Editing a minibinder against a putative pterin-4-alpha-carbinolamine dehydratase

A tyrosine in a loop, just past the end of an exposed strand, marks the binding site on this target, a putative bacterial pterin-4-alpha-carbinolamine dehydratase. A 65-residue minibinder gathers around that tyrosine, pairs its second strand with the target strand, and lays its helix along a target helix. All structures and binding effects described here are computed, not measured.

Target sequence: MPLLNETEIVEGLKGLSGWEQKGNEIVKAFKLKNFVEAVGFVNKVAILAEKADHHPDILIQYKNVTLTLSTHSAGGLTEKDFGLAKEIDGLS

Starting binder: DNEKKLSPEEIEAELRFIRREVERLTRFLRGLSPRVKSIPLPAGPSEKRPGHVDVEVRIRFFPDN

Predicted structure:
Amino acid sequence: MPLLNETEIVEGLKGLSGWEQKGNEIVKAFKLKNFVEAVGFVNKVAILAEKADHHPDILIQYKNVTLTLSTHSAGGLTEKDFGLAKEIDGLS
Amino acid sequence: DNEKKLSPEEIEAELRFIRREVERLTRFLRGLSPRVKSIPLPAGPSEKRPGHVDVEVRIRFFPDN
């Protein structure tokens, strides 16, 4: 899976909502209504990730969920990261 | 959720609730994906905010992407 260059990353971010590039990763924080809703959101993210065979790091801090995407085997960001981020944006 | 100060009994009840929900989440994730890494103990009384709980659940998948 080829790495995206900086121009491709900038363009990919324009197609997303609230994701930020941090080094070789893209990161988004979601604030849910409560802990049950945060867990439910994570369940949905996990289903999308398993379908894509590409998984974020997931951090739940009570009602806040932070998702981090990167393609570690490629050493950075690829189309898989942006494709999954787009699907995740569609959940909310 | 976790906005107002809780009594000791309320903290215990909240921790039981959180642990139960995390156990349910863990069972779901493991049934969905064999790649789920072990999830450490996620919650306890807050060290920084007495009368509150801290919740931190980190989910990572193996092998890395």

Each variant is made by editing the incumbent, the best binder so far.

1. Q: The binder's helix rests Leu25 on target Val39 and Phe28 on target Asn43 and Ile47, while its loop residue Arg35 forms a salt bridge with target Asp53 and hydrogen-bonds to target His55. Do L25Y, F28K and R35Q hurt binding? A: Yes, predicted binding falls sharply, and no reliable complex emerges. Disturbed helix packing and the loss of arginine's charge may both contribute.

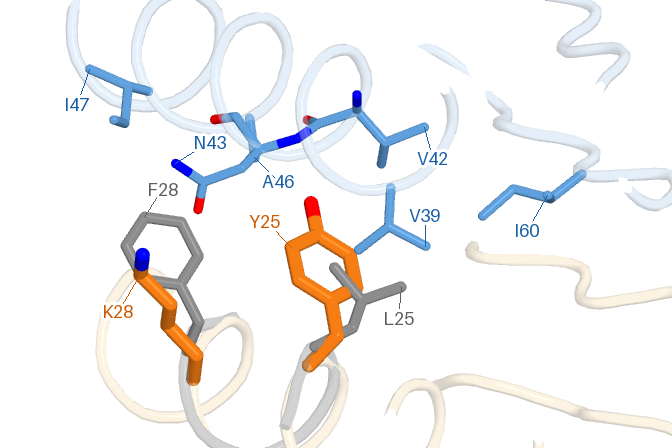
L25Y and F28K near target Val39, Asn43 and Ile47, with old side chains gray, new ones orange and target residues blue. Only one of the repeated predictions is pictured each time, with dashes for its possible hydrogen bonds; the text follows the consensus of the predictions, so the two can differ.

2. Q: Binder Leu29 grazes target Ala46, strand residue Val55 sits against target Phe35 and Tyr62, and the binder's tail places Asp64 on target His72. Are L29Q, V55T and D64G likely to make the binder stickier? A: No, it is predicted to be far less sticky, and its placement is uncertain. Glutamine and threonine bring polar groups to nonpolar contacts, where shedding water is probably costly.

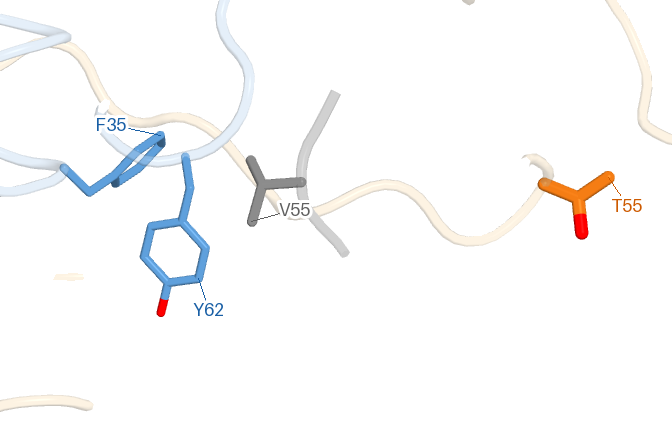
V55T beside target Phe35 and Tyr62, with the variant laid onto the incumbent's pose.

3. Q: In the binder's loops, Asp1 brushes target Asn34 and Tyr62, Arg35 engages target Asp53 and His55, and Val53 leans on target Tyr62. Is the D1N, R35K, V53I variant expected to keep, gain or lose binding? A: It is expected to keep it, so the incumbent stays. Binder Lys35 retains the salt bridge but leaves target His55, and binder Asn1 settles against the tyrosine as Ile53 eases away. A positive charge may be enough at position 35.

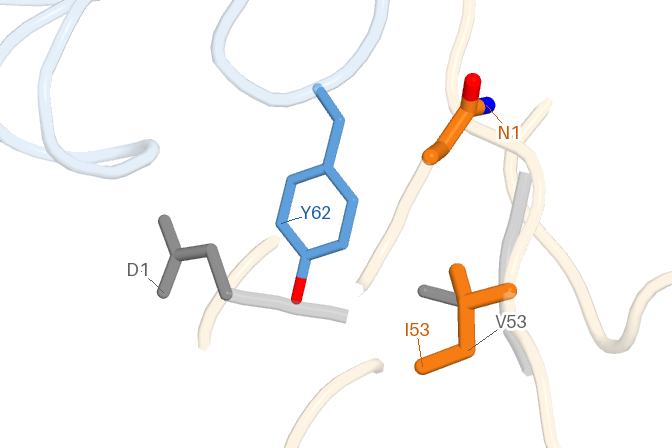
D1N and V53I around target Tyr62, with the old binder laid onto the new pose.

4. Q: Binder Asn2 and Val53 touch target Tyr62. Along the binder's helix, Val22 meets target Phe35, and Leu32 meets target Ala46, Ile47 and Glu50. Is the N2I, V22F, L32K, V53W variant a poorer binder than the incumbent? A: Yes, it is predicted to be far poorer, with no dependable bound arrangement. Large rings may crowd spaces that fit valine, and lysine may suit leucine's largely nonpolar patch badly despite the nearby glutamate.

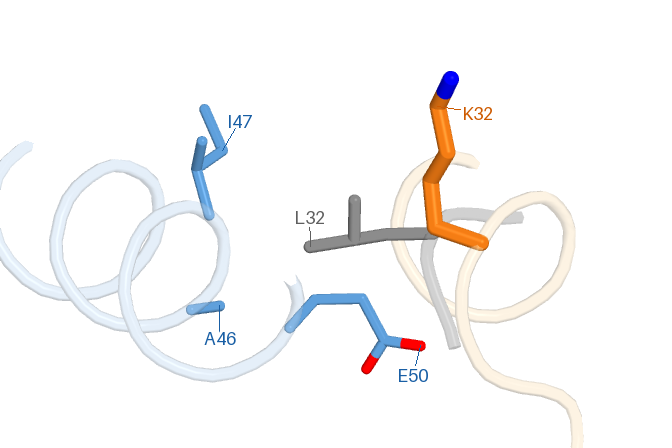
L32K near target Ala46, Ile47 and Glu50, with the variant laid onto the incumbent's pose.

5. Q: Binder Ile18 and Val55 reach target Phe35 and Tyr62 from helix and strand respectively, and binder Phe61 lies against target His55. Would I18V, V55T and F61Q hurt how the binder sticks? A: Yes, they are predicted to hurt greatly, leaving the complex ill defined. Each edit removes hydrophobic surface, a plausible cause. V55T again accompanies a large loss, but is not tested alone.

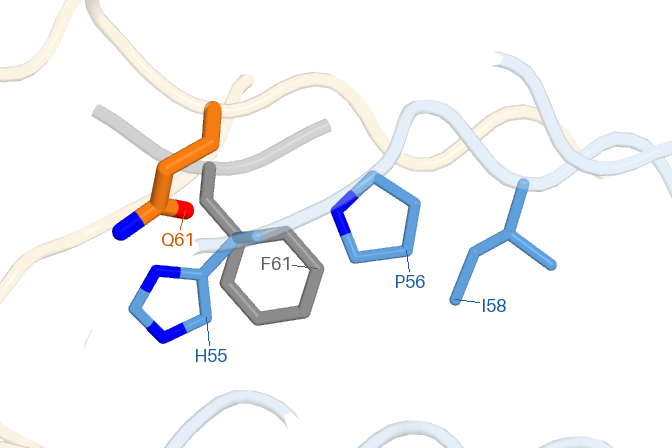
F61Q beside target His55, Pro56 and Ile58.

6. Q: Binder Glu3 pairs with target Lys63, and binder Phe28 covers target Asn43 and Ile47. On the binder's strand, Glu56 touches target Leu59 and Ile59 pairs with target Ile58. Do E3A, F28W, E56D and I59L hurt binding? A: Yes, computed binding is much weaker, and no trustworthy pose results. Besides removing a charge, the edits may weaken the strand, since aspartate and leucine favor that conformation less than the residues they replace.

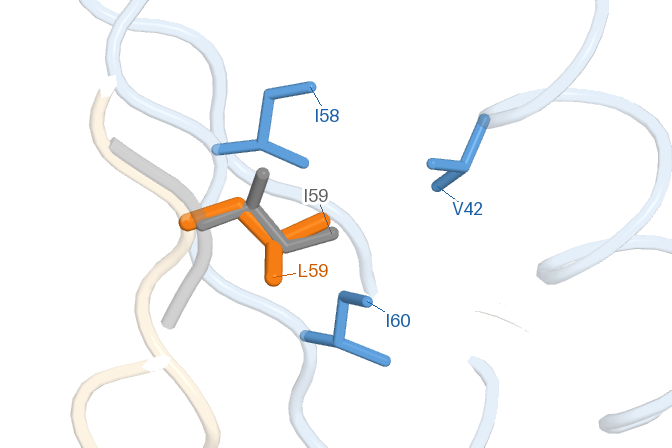
I59L near target Val42, Ile58 and Ile60.

7. Q: Binder Phe61 rests on target His55, while Pro40 in the binder's first strand and Phe62 in its tail make no lasting target contact. Are P40E, F61Y and F62Y likely to make the binder stickier? A: Yes, it is predicted to be stickier, and all three edits enter the incumbent. Binder Tyr61 keeps the histidine contact, and Glu40 and Tyr62 of the binder stay off the target. Binder Asp64 and Asn65 actually give up contacts with target His72, His54 and His55, so the contacts do not explain the gain. Removing proline may steady the first strand.

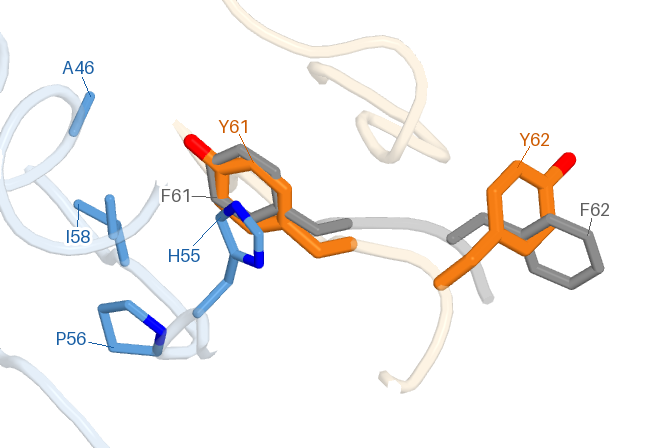
F61Y and F62Y with target Ala46, His55, Pro56 and Ile58.

8. Q: Binder Arg35 pairs with target Asp53, binder Val57 lies across from target Ile60, and binder Pro63 skims target His72. Should the R35M, V57Y, P63H variant keep, gain or lose binding? A: It is expected to lose binding. Binder Tyr57 preserves the strand pairing and His63 leans on target His72, but binder Met35 touches target His55 with no salt bridge. Binder Asp64 also ends up near target Asp53, so poorer electrostatics may outweigh a new bridge from binder Arg60 to target Asp57.

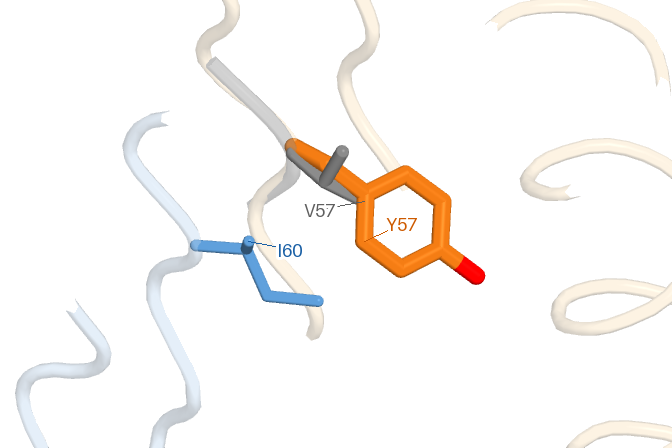
V57Y beside target Ile60.

9. Q: Binder Glu14 and Ser33 hydrogen-bond to target Tyr62 and Glu50 respectively, while binder Glu56 and Tyr61 touch target Leu59 and His55. Is the E14M, S33H, E56Y, Y61T variant a poorer binder than the incumbent? A: Yes, far poorer by prediction, and it cannot be placed reliably. Methionine is ill suited to replace glutamate's hydrogen bond, and threonine offers the histidine no ring; either could matter.

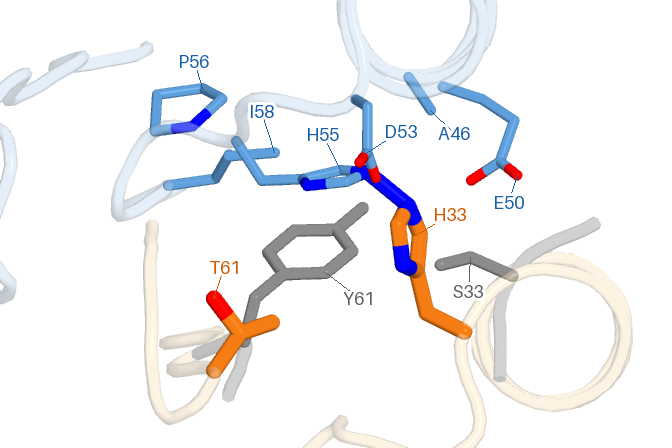
S33H and Y61T near target Glu50, Asp53 and His55.

10. Q: On the binder's helix, Glu14 hydrogen-bonds to target Tyr62 and Glu21 grazes target Phe35. Binder Arg35 and Tyr61 both touch target His55, with the arginine also bridging to target Asp53. Would E14I, E21W, R35H and Y61S hurt how the binder sticks? A: Yes, the predicted harm is large. Binder Trp21 spreads over target Phe35, Val39, Val42 and Ile60 and hydrogen-bonds to target Asn43. However, binder Ile14 and His35 disengage, and binder Phe17, Leu25 and Phe28 lose contacts along the target helix. The tryptophan may win its place by displacing its neighbors.

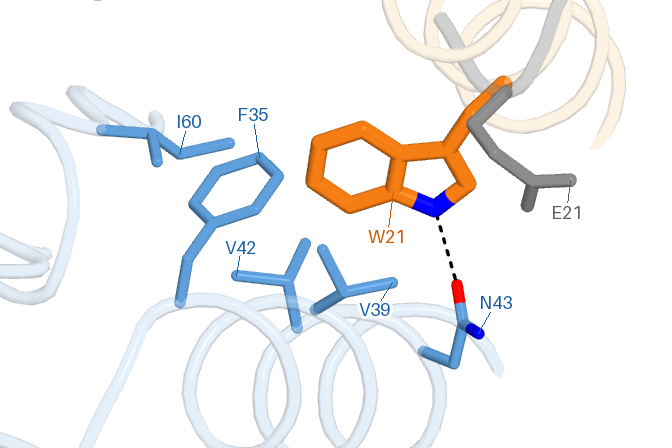
E21W among target Phe35, Val39, Val42, Asn43 and Ile60, with the old binder laid onto the new pose.

11. Q: Binder Glu14 and Arg35 make polar links to target Tyr62 and Asp53, and binder Val55 and Ile59 pair through the backbone with target Tyr62 and Ile58. Do E14V, R35T, V55I and I59E hurt binding? A: Yes, modelled binding drops steeply, with no convincing docked structure. Losing the polar links while putting a charge against a target isoleucine seems a likelier cause than the modest enlargement at position 55.

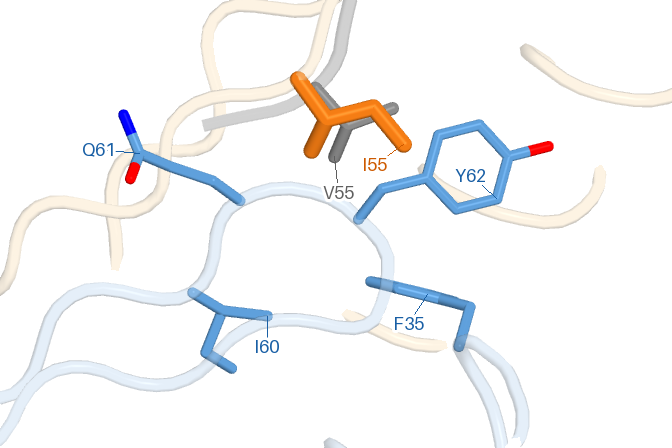
V55I near target Phe35, Ile60 and Tyr62, with the variant laid onto the incumbent's pose.

12. Q: Across the paired strands, binder Arg58 meets target Leu59 and binder Ile59 meets target Ile58; binder Pro63 just reaches target His72. Are R58N, I59W and P63R likely to make the binder stickier? A: No, it is predicted to be much less sticky. Binder Trp59 keeps the backbone pairing and also reaches target Ile60. Yet binder Leu25 leaves target Val39, binder Leu32 leaves target Ile47, and binder Arg35 loses its salt bridge. The bulky ring may shift the binder's helix.

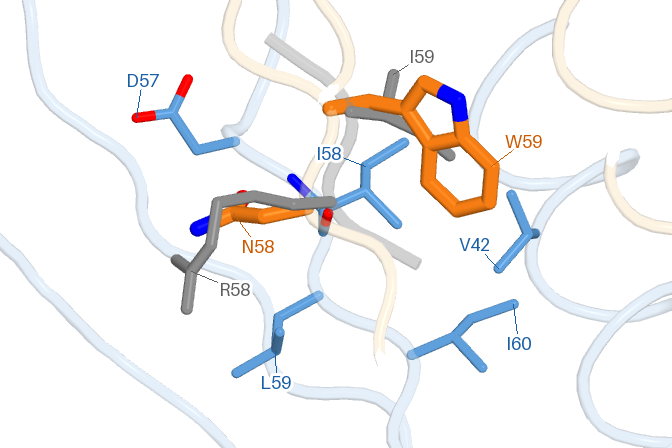
I59W and R58N with target Val42, Ile58, Leu59 and Ile60.

13. Q: Binder Glu21 brushes target Phe35, binder Arg35 pairs with target Asp53, and binder Val57 sits against target Ile60. Is the E21M, R35H, V57M variant expected to keep, gain or lose binding? A: It is expected to lose a great deal. The methionines rest against target Phe35 and Ile60, while binder His35 touches target His55 without a salt bridge. Histidine is mostly neutral, so the missing charge is a reasonable suspect, though flexible methionine may also brace the strand less well.

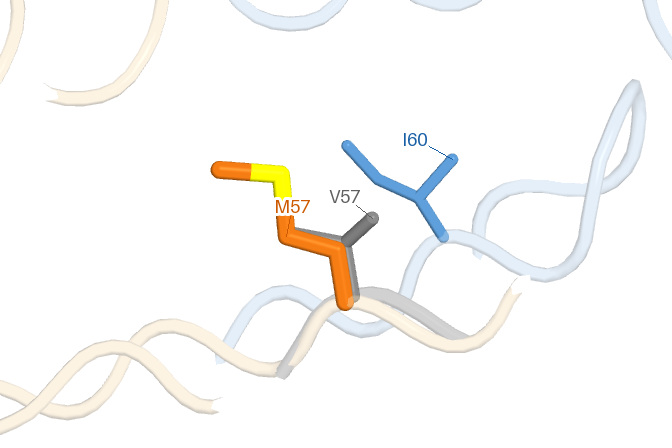
V57M beside target Ile60.

14. Q: Binder Val57 pairs with target Ile60, while binder Glu21 and Arg60 only skim target Phe35 and Asp57. Is the E21D, V57I, R60E variant a poorer binder than the incumbent? A: Yes, it is predicted to be poorer. Binder Ile57 gains contact with target Phe35, but binder Phe17 slips off target Val36. Aspartate's low helix propensity, or repulsion between binder Glu60 and target Asp57, could be responsible.

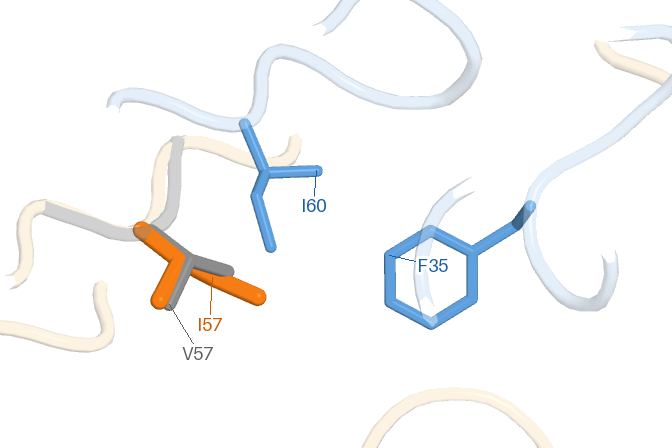
V57I with target Phe35 and Ile60.

15. Q: Binder Leu25, Phe28 and Leu32 line the target helix from Val39 to Glu50, and binder Tyr61 covers target His55. Would L25Y, F28Y, L32A and Y61R hurt how the binder sticks? A: Yes, they are predicted to hurt severely, and no clear binding mode remains. Added hydroxyls and a shortened side chain probably spoil the helix's nonpolar face, and losing the ring at position 61 may add to the cost.

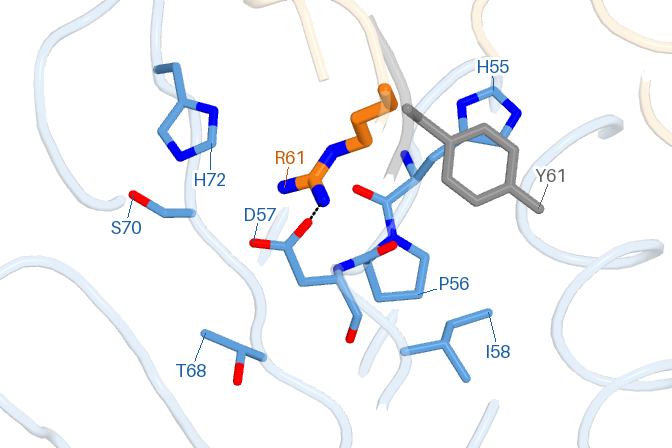
Y61R near target His55, Asp57, Ile58 and His72.

16. Q: Binder Phe28 lies on target Asn43 and Ile47, and binder Arg58 and Ile59 lie on target Leu59 and Ile58. Do F28Q, R58P and I59E hurt binding? A: Yes, predicted binding is far weaker, and the pose is unresolved. Proline lacks a backbone amide hydrogen and probably distorts the pairing strand, while the other edits make hydrophobic positions polar.

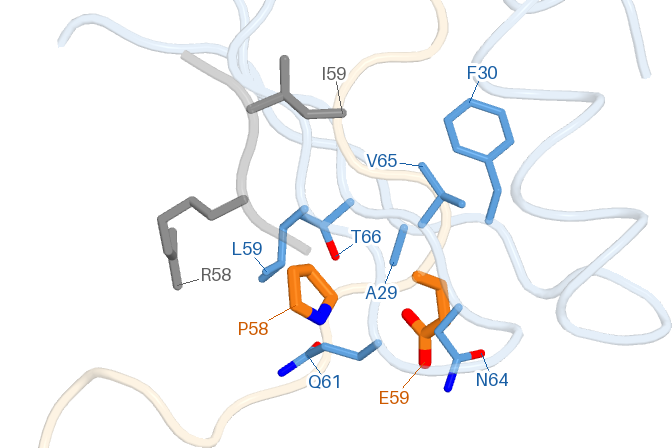
I59E and R58P with target Phe30, Leu59 and Gln61, the variant laid onto the incumbent's pose.

17. Q: The incumbent's Glu3, Glu9 and Ile11 have no persistent target partner, and its Tyr61 touches target His55. Are E3D, E9A, I11V and Y61F likely to make the binder stickier? A: No, predicted binding is essentially unchanged, and the incumbent stays. Binder Asp3 forms a salt bridge with target Lys63, and binder Phe61 touches target His55 and Ile58. The ring at position 61 seems to matter more than its hydroxyl.

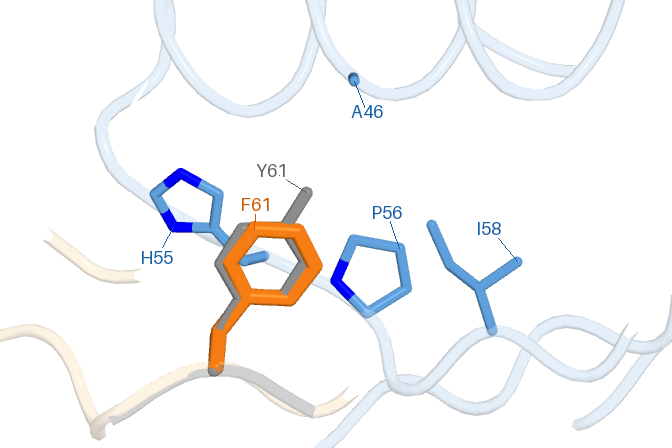
Y61F beside target Ala46, His55, Pro56 and Ile58.

18. Q: Leu6, Ser7 and His52 in the binder's loops and Pro42 in its first strand all lack lasting target contact. Should the L6M, S7N, P42E, H52F variant keep, gain or lose binding? A: It is expected to gain binding, and it becomes the incumbent. None of the new side chains engages the target, but the backbones of binder Asp1 and Asn2 now hydrogen-bond to target Tyr62. The effect is presumably indirect, perhaps through a steadier sheet or a repositioned amino terminus, and no single edit can be credited.

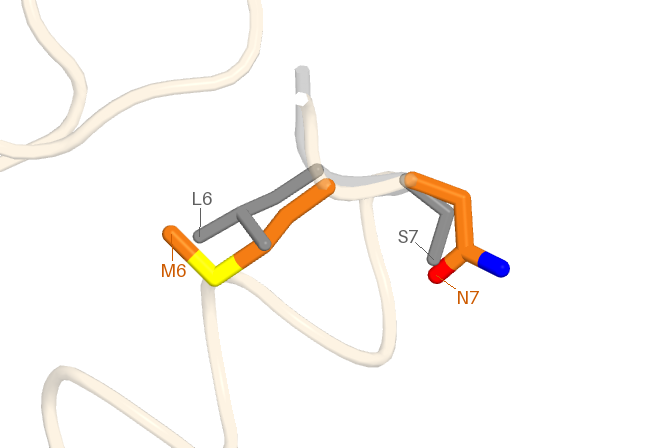
L6M and S7N, with no target residue close enough to draw.

19. Q: Binder Asn2 touches and hydrogen-bonds to target Tyr62, binder Arg35 engages target Asp53 and His55, and binder Arg60 grazes target Asp57. Is the N2E, R35K, R60T variant a poorer binder than the incumbent? A: No, it is predicted to be equivalent, and the edits are not kept. Binder Lys35 retains both partners, again suggesting that lysine can stand in for arginine. Binder Glu2 turns to target Lys33, and the amino-terminal hydrogen bonds to target Tyr62 disappear, so they are probably dispensable.

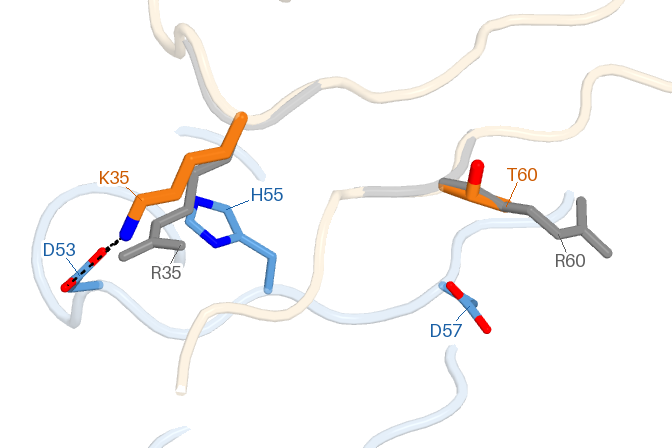
R35K and R60T near target Asp53, His55 and Asp57.

The best design is variant 18, which is predicted to bind far better than the start. It carries P40E, F61Y and F62Y from variant 7, plus L6M, S7N, P42E and H52F.

Final binder: DNEKKMNPEEIEAELRFIRREVERLTRFLRGLSPRVKSIELEAGPSEKRPGFVDVEVRIRYYPDN

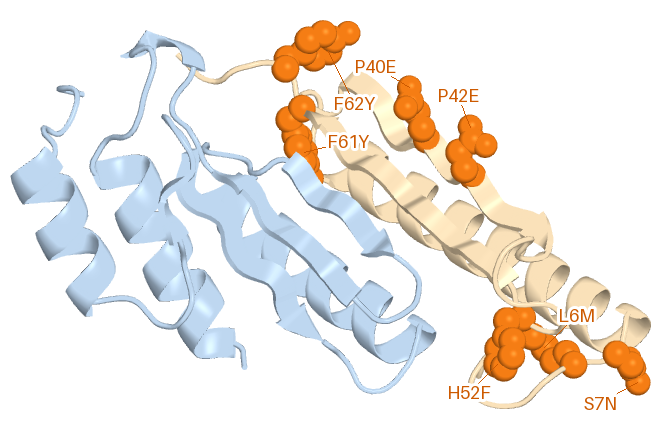
The final complex, with the target pale blue, the binder pale orange and side chains that differ from the start as orange spheres.

Because the edits always come in groups, the preferences of single positions are inferences. The predictions favor a binder strand whose Val55, Val57 and Ile59 pair with target Tyr62, Ile60 and Ile58, using compact, branched hydrophobic side chains. Beside it they favor a nonpolar helix face, with binder Phe17, Ile18, Leu25, Phe28 and Leu32 covering target Phe35, Val36, Val39, Ala46 and Ile47, flanked by hydrogen bonds from binder Glu14 and Ser33 to target Tyr62 and Glu50. Binder position 35 does best with arginine or lysine for target Asp53, and position 61 with phenylalanine or tyrosine for target His55.

The predictions disfavor polar or oversized replacements at the hydrophobic positions, proline in the pairing strand, and a neutral residue at position 35. Both predicted gains preserve the core interface and include replacing a proline in the binder's first strand, which suggests keeping those contacts and refining the fold behind them.